Side-chain replacements in a minibinder against a probable oligoribonuclease

The target was a probable oligoribonuclease from Spirurina.

Target sequence: MSACGSASRIIWIDCEMTGLVLAKSTLVEVACIITEGNLEVVAEGPDIVIHHPDYVLDRMSAWCKSTFTKNGLLDAIRSSKISMEAAEKEILSFLNKYTKKGQCCLAGNSVSVDRLFIDKYMPSVGQHLHYRTIDVSSIKEVVKRWYPEKYKQLPAKREAHLALSDIRESIEELKWYKQNVFI

Starting binder sequence: GDDDDDRRERRRKRRLRKLMRRIAREEISELLEESGPINPEQAKYLKLFLADNDSVINEVVDDPEPKTDSIAIALLQKFIDKFIRRFRALG

A model of the two together, with the target as the first chain:
């Protein structure tokens, strides 16, 4: 039986998708990090690029293709040997090392969208998450309204790498609010 | 079948598209006000995003899977947030 600290842990997930329409779109990259409730990193998990054949990738928008070409993700998807099922198992194995099923909230920016894709494509991962979320985008909107001058001091984010970089940015944003807004 | 139901659904989708286009315009305006002058790489990236934006909105609205207007807007917001992060990284 873990102490209260284990249930206070936060599961951070960021997804890259071929688009936003669930019927037409799929996951191409999933990364995760686990933090303590105070946002100290417990473990940086896998950053898994999932293989898809060209006919799936050719359906992406021009913006999406340009983005993935520039950041190297398109080539990584083509060369990956990891299936959706294998990715799901690897992510779940990582989550099970540090969290109990159903205990820990999912966190990120606009993370309810990531949850929709996870529930569709990686249902065992979805079932491992607590039903509540910690959405940093919602906290941002509160800070913008209640502390607009502090919000202007939020450091600009400069890292534009794969999904792990986006997770680290989300964690750092929430840390900044913890340290500078909710004192 | 009943043409009134089809007409009401088309009106709902039209209003939702209009709202979603307004949201995207407001988010881009806020980004550009914050950013100030943009470099050529950012300008090219913005042009690509703007060219795709209407198509993305239509795909979300016309998706056969049932969803509320709020979920459709959340999907758009995720698309815009991804764009904003990448746009800033080019500066």
């Amino acid at each position: 039986m873990s102490a209260c600290g284990s249930a206070s842990r936060i599961i951070w997930i960021d997804c890259e998708m071929t688009g936003l329409v669930l019927a037409k779109s799929t996951l191409v990259e999933v990364a995760c990090i686990i933090t303590e409730g105070n946002l100290e990193v417990v473990a940086e998990g896998p950053d898994i690029v999932i293989h898809h054949p060209d006919y799936v990738l050719d359906r992406m928008s021009a913006w999406c293709k340009s983005t993935f070409t520039k950041n190297g993700l398109l080539d990584a998807i083509r060369s990956s040997k990891i299936s959706m099922e294998a990715a799901e198992k690897e992510i779940l194995s990582f989550l099970n090392k540090y969290t109990k099923k159903g205990q820990c909230c999912l966190a990120g920016n606009s993370v309810s969208v990531d949850r929709l894709f996870i529930d569709k494509y990686m249902p065992s991962v979805g079932q491992h998450l607590h039903y509540r979320t910690i959405d940093v985008s919602s906290i941002k909107e509160v800070v913008k309204r209640w502390y607009p001058e502090k919000y202007k001091q939020l450091p600009a984010k400069r890292e534009a790498h794969l999904a792990l970089s986006d997770i680290r940015e989300s964690i750092e944003e929430l840390k900044w609010y913890k340290q500078n807004v909710f004192i | 079948g009943d043409d009134d139901d089809d007409r009401r659904e088309r009106r709902r989708k039209r209003r939702l598209r209009k709202l979603m286009r307004r949201i995207a315009r407001e988010e881009i305006s806020e980004l550009l006000e914050e950013s100030g002058p943009i470099n050529p790489e950012q300008a090219k990236y913005l042009k690509l995003f703007l060219a795709d934006n209407d198509s993305v909105i239509n795909e979300v609205v016309d998706d056969p899977e049932p969803k509320t207007d709020s979920i459709a807007i959340a999907l758009l917001q995720k698309f815009i947030d991804k764009f904003i992060r990448r746009f800033r990284a080019l500066g």

Binding was never measured, and all structures and outcomes described here are computed predictions.

Candidate 1. F79M, in helix 3 of the binder, made predicted binding much stronger than in the starting design. Phe79 had rested against the target's Leu20 and Trp63, and methionine kept the same partners. Elsewhere, binder Val60 reached target Leu20 and binder Asp63 engaged target Leu22, while binder Lys78 lost touch with target Ser110. A flexible side chain may have fitted this hydrophobic patch better than a rigid ring, letting neighbouring parts settle. This candidate became the parent, the best design so far and the basis for further replacements.

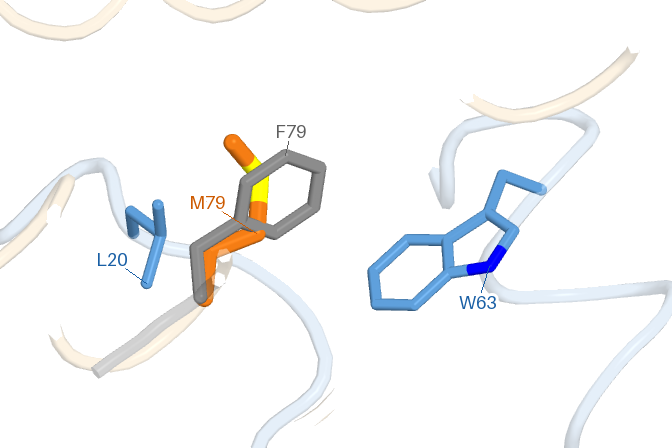
F79M beside target Leu20 and Trp63, with the old side chain in gray, the new one in orange and target residues in blue. In every panel, a dashed line is a polar contact in that particular model; the text counts only contacts that most of the models share.

Candidate 2. With R85M in helix 3, the design was expected to be a much weaker binder than the parent. Arg85 had formed salt bridges with the target's Asp166 and Glu169, and hydrogen bonds to Asn109, Ser170 and the Asp166 backbone. Methionine merely lay against Asp166. It has much of arginine's length but lacks the charge and hydrogen-bond donors, which probably mattered on this acidic surface. The parent was kept.

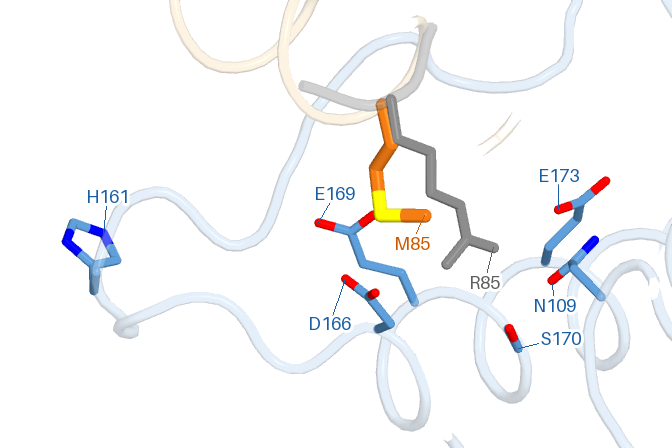
R85M with target residues including Asn109, Asp166, Glu169 and Ser170.

Candidate 3. Predicted binding was weaker after F83L, also in helix 3. Leucine still touched the target's Trp63, as Phe83 had, but the binder's loop residues Asp63, Pro64 and Lys67 lost packing around target Leu22 and Ala23. The broader aromatic face may have supported the tryptophan better and so helped to position the binder. Phe83 stayed.

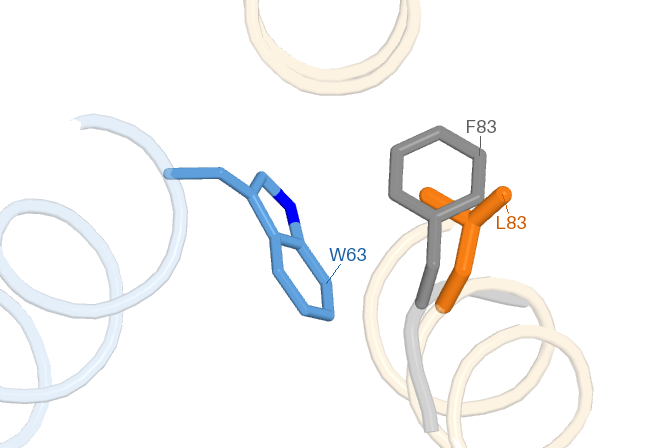
F83L next to the target's Trp63.

Candidate 4. R85Y put an aromatic ring in place of the helix 3 arginine, and predicted binding was much weaker than the parent's. Tyrosine lay against the target's Lys157, Ala160 and Asp166 and hydrogen-bonded to the Ala160 backbone. Those contacts came at the cost of arginine's salt bridges and its own hydrogen bonds. As with methionine, a neutral side chain seemed a poor substitute beside the target's carboxylates, and the replacement was dropped.

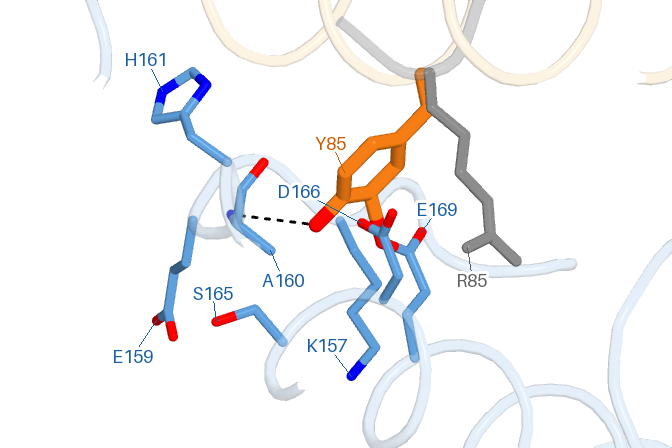
R85Y with target residues including Lys157, Ala160, Asp166 and Glu169.

Candidate 5. The helix 3 replacement A74S was expected to give a weaker binder. Ala74 had only grazed the target's Val113, and serine remained at the fringe of Ser112 and Val113 without gaining a hydrogen bond. Binder Asp63 lost its bonds to the backbone of target Leu22 and Ala23. The local contacts explained little, although serine's lower preference for helices may have contributed. Alanine was retained.

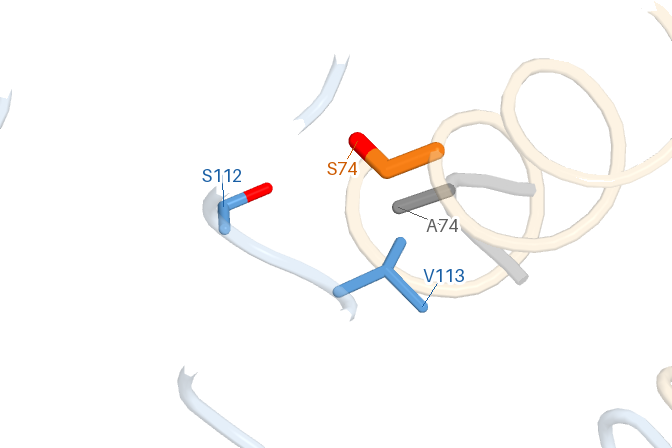
A74S near the target's Ser112 and Val113.

Candidate 6. L75V shortened a hydrophobic side chain in helix 3, and predicted binding became much weaker. In the parent, Leu75 had spanned the target's Leu22, Val113 and Phe117. Valine touched Leu20 instead, and binder Val60 lost its own contact with that target residue. Being shorter and branched close to the backbone, valine probably could not fill the space that leucine had occupied. It was not carried forward.

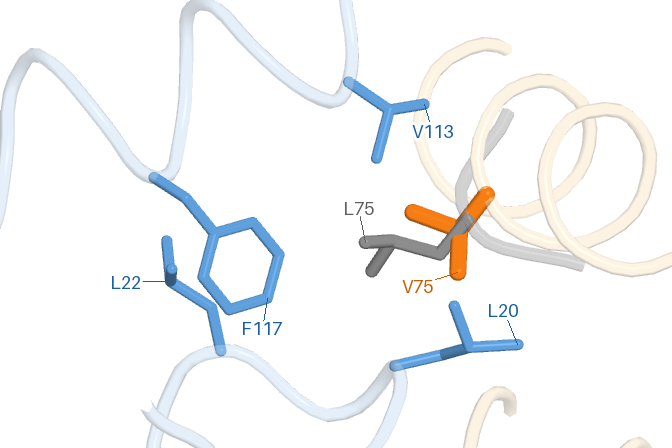
L75V among the target's Leu20, Leu22, Val113 and Phe117.

Candidate 7. A much weaker binder was predicted for K78N, in helix 3. Lys78 had run along the target's Val113, hydrogen-bonded to the Asn109 backbone and formed a salt bridge with Asp114. Asparagine kept the Val113 contact and found the backbone of target Ser110, but the salt bridge was gone. The site appeared to need lysine's reach and positive charge more than polarity alone, and the parent was unchanged.

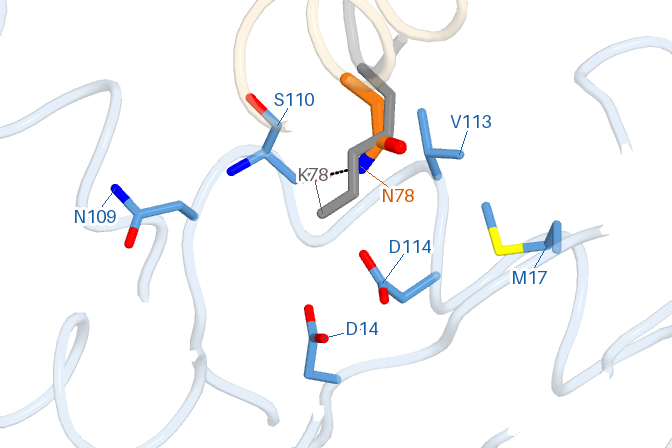
K78N with target residues including Asn109, Ser110, Val113 and Asp114.

Candidate 8. D52I, in helix 2, left predicted binding much weaker. Asp52 had nestled against the target's Ser61, Ala62 and Trp63, hydrogen-bonding to the serine and to the backbone of Ala62 and Trp63. A target helix begins there, and aspartate is well suited to capping the exposed amide groups at the start of a helix. Isoleucine cannot accept such bonds and kept only a contact with Trp63, so loss of the cap was the likely cause. Asp52 was kept.

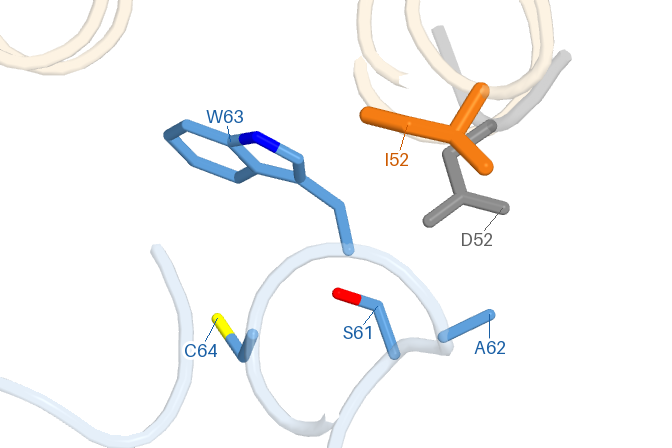
D52I beside the target's Ser61, Ala62, Trp63 and Cys64.

Candidate 9. K82R exchanged one basic residue for another in helix 3, and the result was expected to be a much weaker binder. Lys82 had formed salt bridges with the target's Asp14, Glu16 and Asp166. Arginine held on to Glu16 and to a hydrogen bond with the target's Cys15 backbone, but lost the aspartates. Lysine's compact ammonium group apparently fitted this acidic cluster in a way that the broad, flat guanidinium could not. Lysine remained in place.

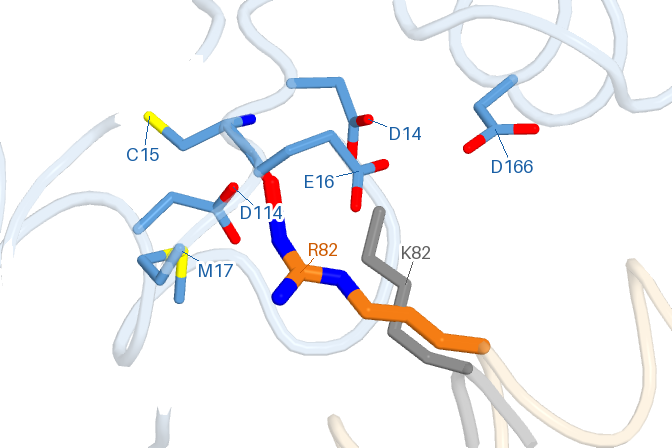
K82R with target residues including Asp14, Cys15, Glu16 and Asp166.

Candidate 10. After I71V in helix 3, modelled binding was weaker than the parent's. Both side chains made only glancing contact with the target's Leu116, so the local contacts did not account for the difference. Farther away, binder Asp63 and Pro64 lost contacts around target Leu22 and Ala23, though how that followed from the smaller side chain was unclear. The replacement was set aside.

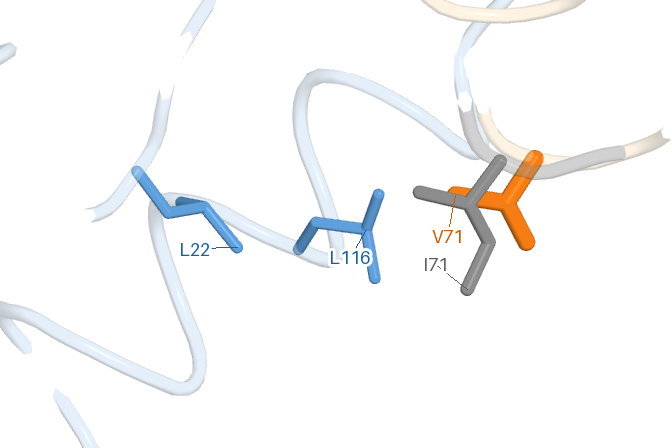
I71V with the target's Leu22 and Leu116.

Candidate 11. K67L, in the loop between helices 2 and 3, gave much weaker predicted binding. Lys67 had leaned against the target's Leu22, whereas leucine made no lasting contact with the target. Binder Asp63 and Glu65 also lost their packing against Leu22. The replacement may have disturbed the whole loop, so that a more hydrophobic side chain gained nothing from the hydrophobic partner nearby. Lys67 stayed.

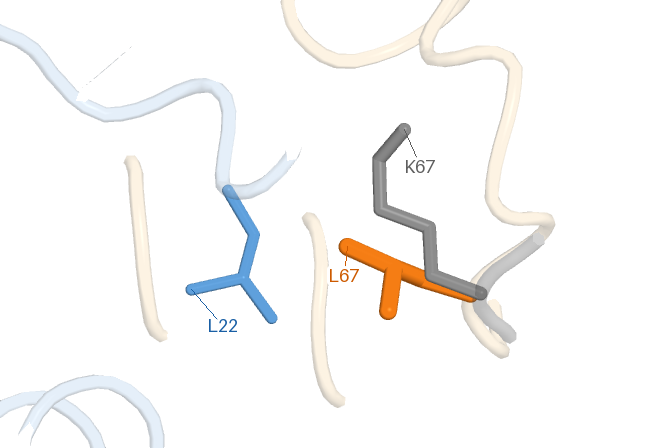
K67L near the target's Leu22.

Candidate 12. D81E lengthened an acidic side chain in helix 3, and the design was expected to be a stronger binder. Asp81 had hydrogen-bonded to the target's Ser110. Glutamate kept that bond and added another to target Ser137, while binder Arg85 gained packing against target Glu169. The extra methylene probably brought the carboxylate within reach of both serines. This candidate, carrying F79M and D81E, became the parent.

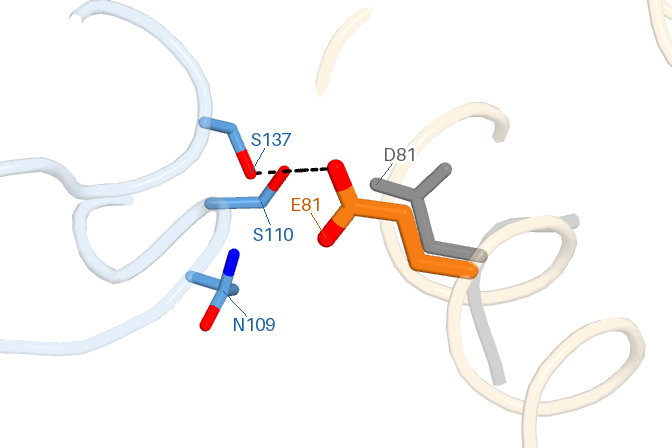
D81E with the target's Asn109, Ser110 and Ser137.

Candidate 13. With S35E in helix 1, predicted binding was about the same as in the new parent. Ser35 had made no consistent contact with the target. Glutamate formed a salt bridge with target Arg158, which also gained a hydrogen bond with the backbone of binder Arg88. A salt bridge at the edge of an interface competes with water, which may be why this one brought no clear benefit. It was not adopted.

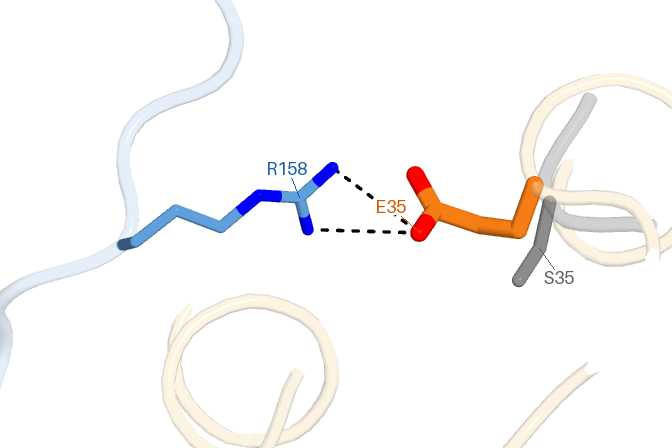
S35E beside the target's Arg158.

Candidate 14. The helix 2 replacement V56S led to weaker predicted binding. Valine and serine each just brushed the target's Leu20. Binder Leu48 took over a contact with target Ala62 from binder Asp52, and binder Asp63 came away from target Leu22. A small polar residue may have suited the nonpolar surroundings less well, or made the helix less stable. The parent kept Val56.

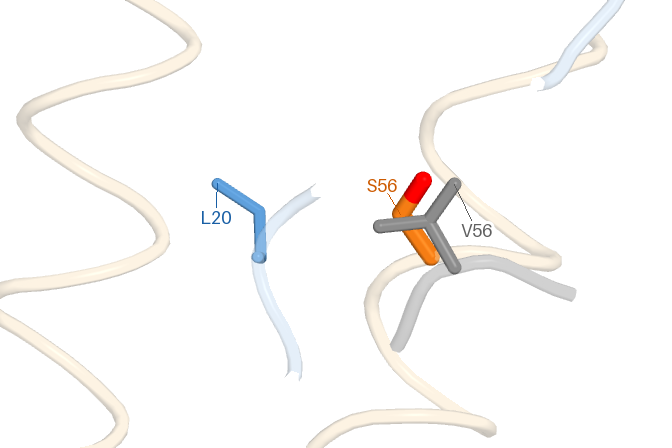
V56S near the target's Leu20.

Candidate 15. M79Y returned an aromatic ring to this helix 3 position and was expected to make a weaker binder. Tyrosine contacted the target's Leu20 and Trp63, as methionine had, and binder Glu81 gained a contact with target Asn109, so the contacts alone did not explain the decline. Since methionine had fared better than phenylalanine too, the patch seemed to prefer a slim, adaptable side chain. Met79 was retained.

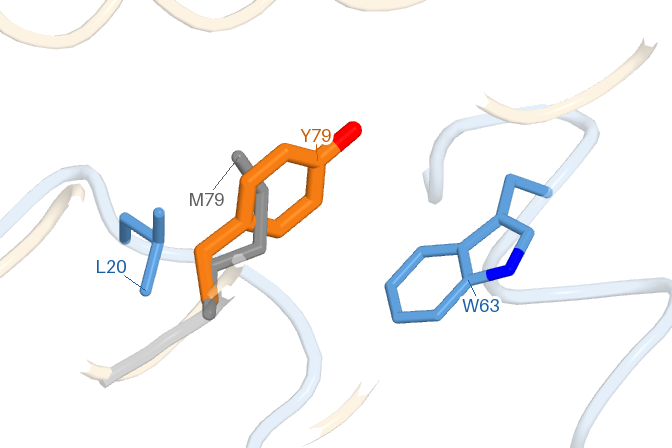
M79Y beside the target's Leu20 and Trp63.

Candidate 16. S29A, in helix 1, left predicted binding essentially unchanged. Neither serine nor alanine had a persistent contact with the target, and no contacts shifted elsewhere. That was consistent with a position outside the interface that tolerated either small residue. The parent stayed as it was.

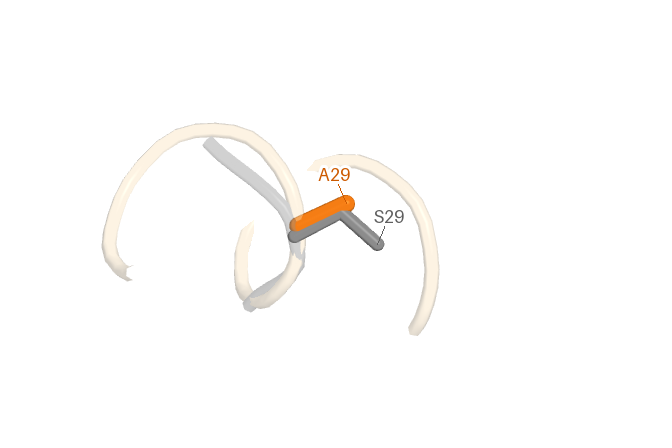
S29A in the binder, with no target residue near enough to be drawn.

Candidate 17. Predicted binding was much weaker with E81G in helix 3. Removing the side chain abolished the hydrogen bonds to the target's Ser110 and Ser137, and binder Asp63 lost its hold on target Leu22 and Ala23. Glycine also tends to destabilize helices, which may have added to the loss. Together with D81E, this suggested that reaching the serines was valuable. Glu81 was kept.

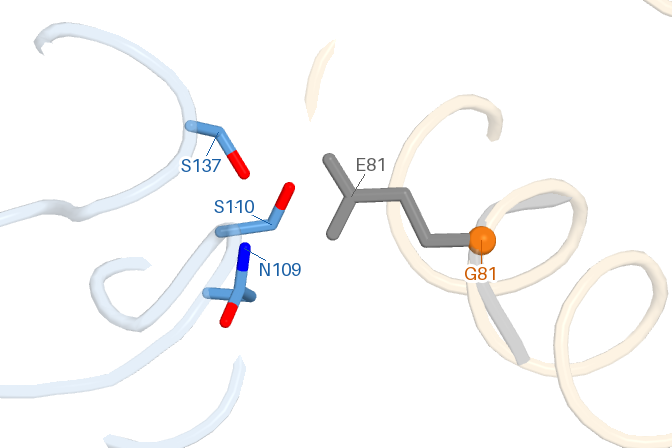
E81G with the target's Asn109, Ser110 and Ser137.

Candidate 18. A89L, near the end of helix 3, was expected to produce a much weaker binder. Ala89 had sat just within reach of the target loop holding Arg158, Glu159 and His161. Leucine pressed against Arg158, Glu159 and Ala160 in that loop, while binder Asp63, Glu65 and Lys67 lost contacts around target Leu22 and Ala23. Added bulk at one end of the helix may have levered the binder loop at the other end away from the target. The replacement was dropped.

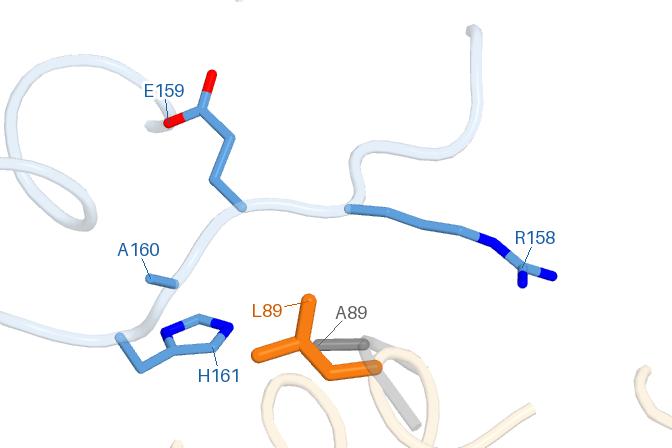
A89L beside the target's Arg158, Glu159, Ala160 and His161.

The best design overall was candidate 12, which carried F79M and D81E and was expected to be a much stronger binder than the starting design. Its interface was predicted with confidence.

Final binder sequence: GDDDDDRRERRRKRRLRKLMRRIAREEISELLEESGPINPEQAKYLKLFLADNDSVINEVVDDPEPKTDSIAIALLQKMIEKFIRRFRALG

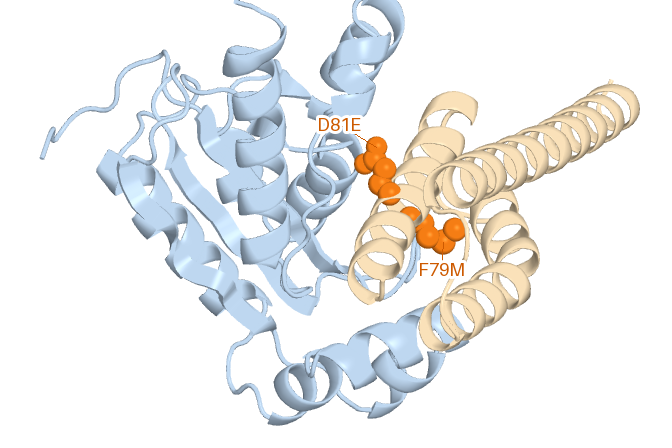
The whole final complex, with the target in pale blue, the binder in pale orange and the side chains that differ from the start as orange spheres.

The predictions favored a binder whose helix 3 presented positive charges of the appropriate shape to the target's acidic residues. In the final model, binder Lys78 paired with target Asp14 and Asp114, binder Lys82 with target Asp14, Glu16 and Asp166, and binder Arg85 with target Asp166. Beside them, position 81 did best with glutamate, which reached target Ser110 and Ser137. Binder Glu30, Tyr45, Phe49 and Arg86 also lay in the interface but were never varied.

On the nonpolar surface, the predictions favored a full-length leucine at binder position 75 against target Leu22 and Val113, a flexible methionine at 79 against target Leu20 and Trp63, and phenylalanine at 83 against the same tryptophan. They also favored aspartate at binder position 52 to cap the target helix, and lysine at 67 in the loop lying along target Leu22 and Ala23. That loop lost contacts in most candidates with weaker predicted binding, even after distant replacements, so it may have been a sensitive indicator of overall fit.

The changes to avoid, according to the predictions, were neutral residues at binder positions 52, 78, 81 and 85, arginine at 82, aromatic rings at 79, smaller hydrophobic residues at 71, 75 and 83, serine at 56 and 74, and leucine at 67 and 89.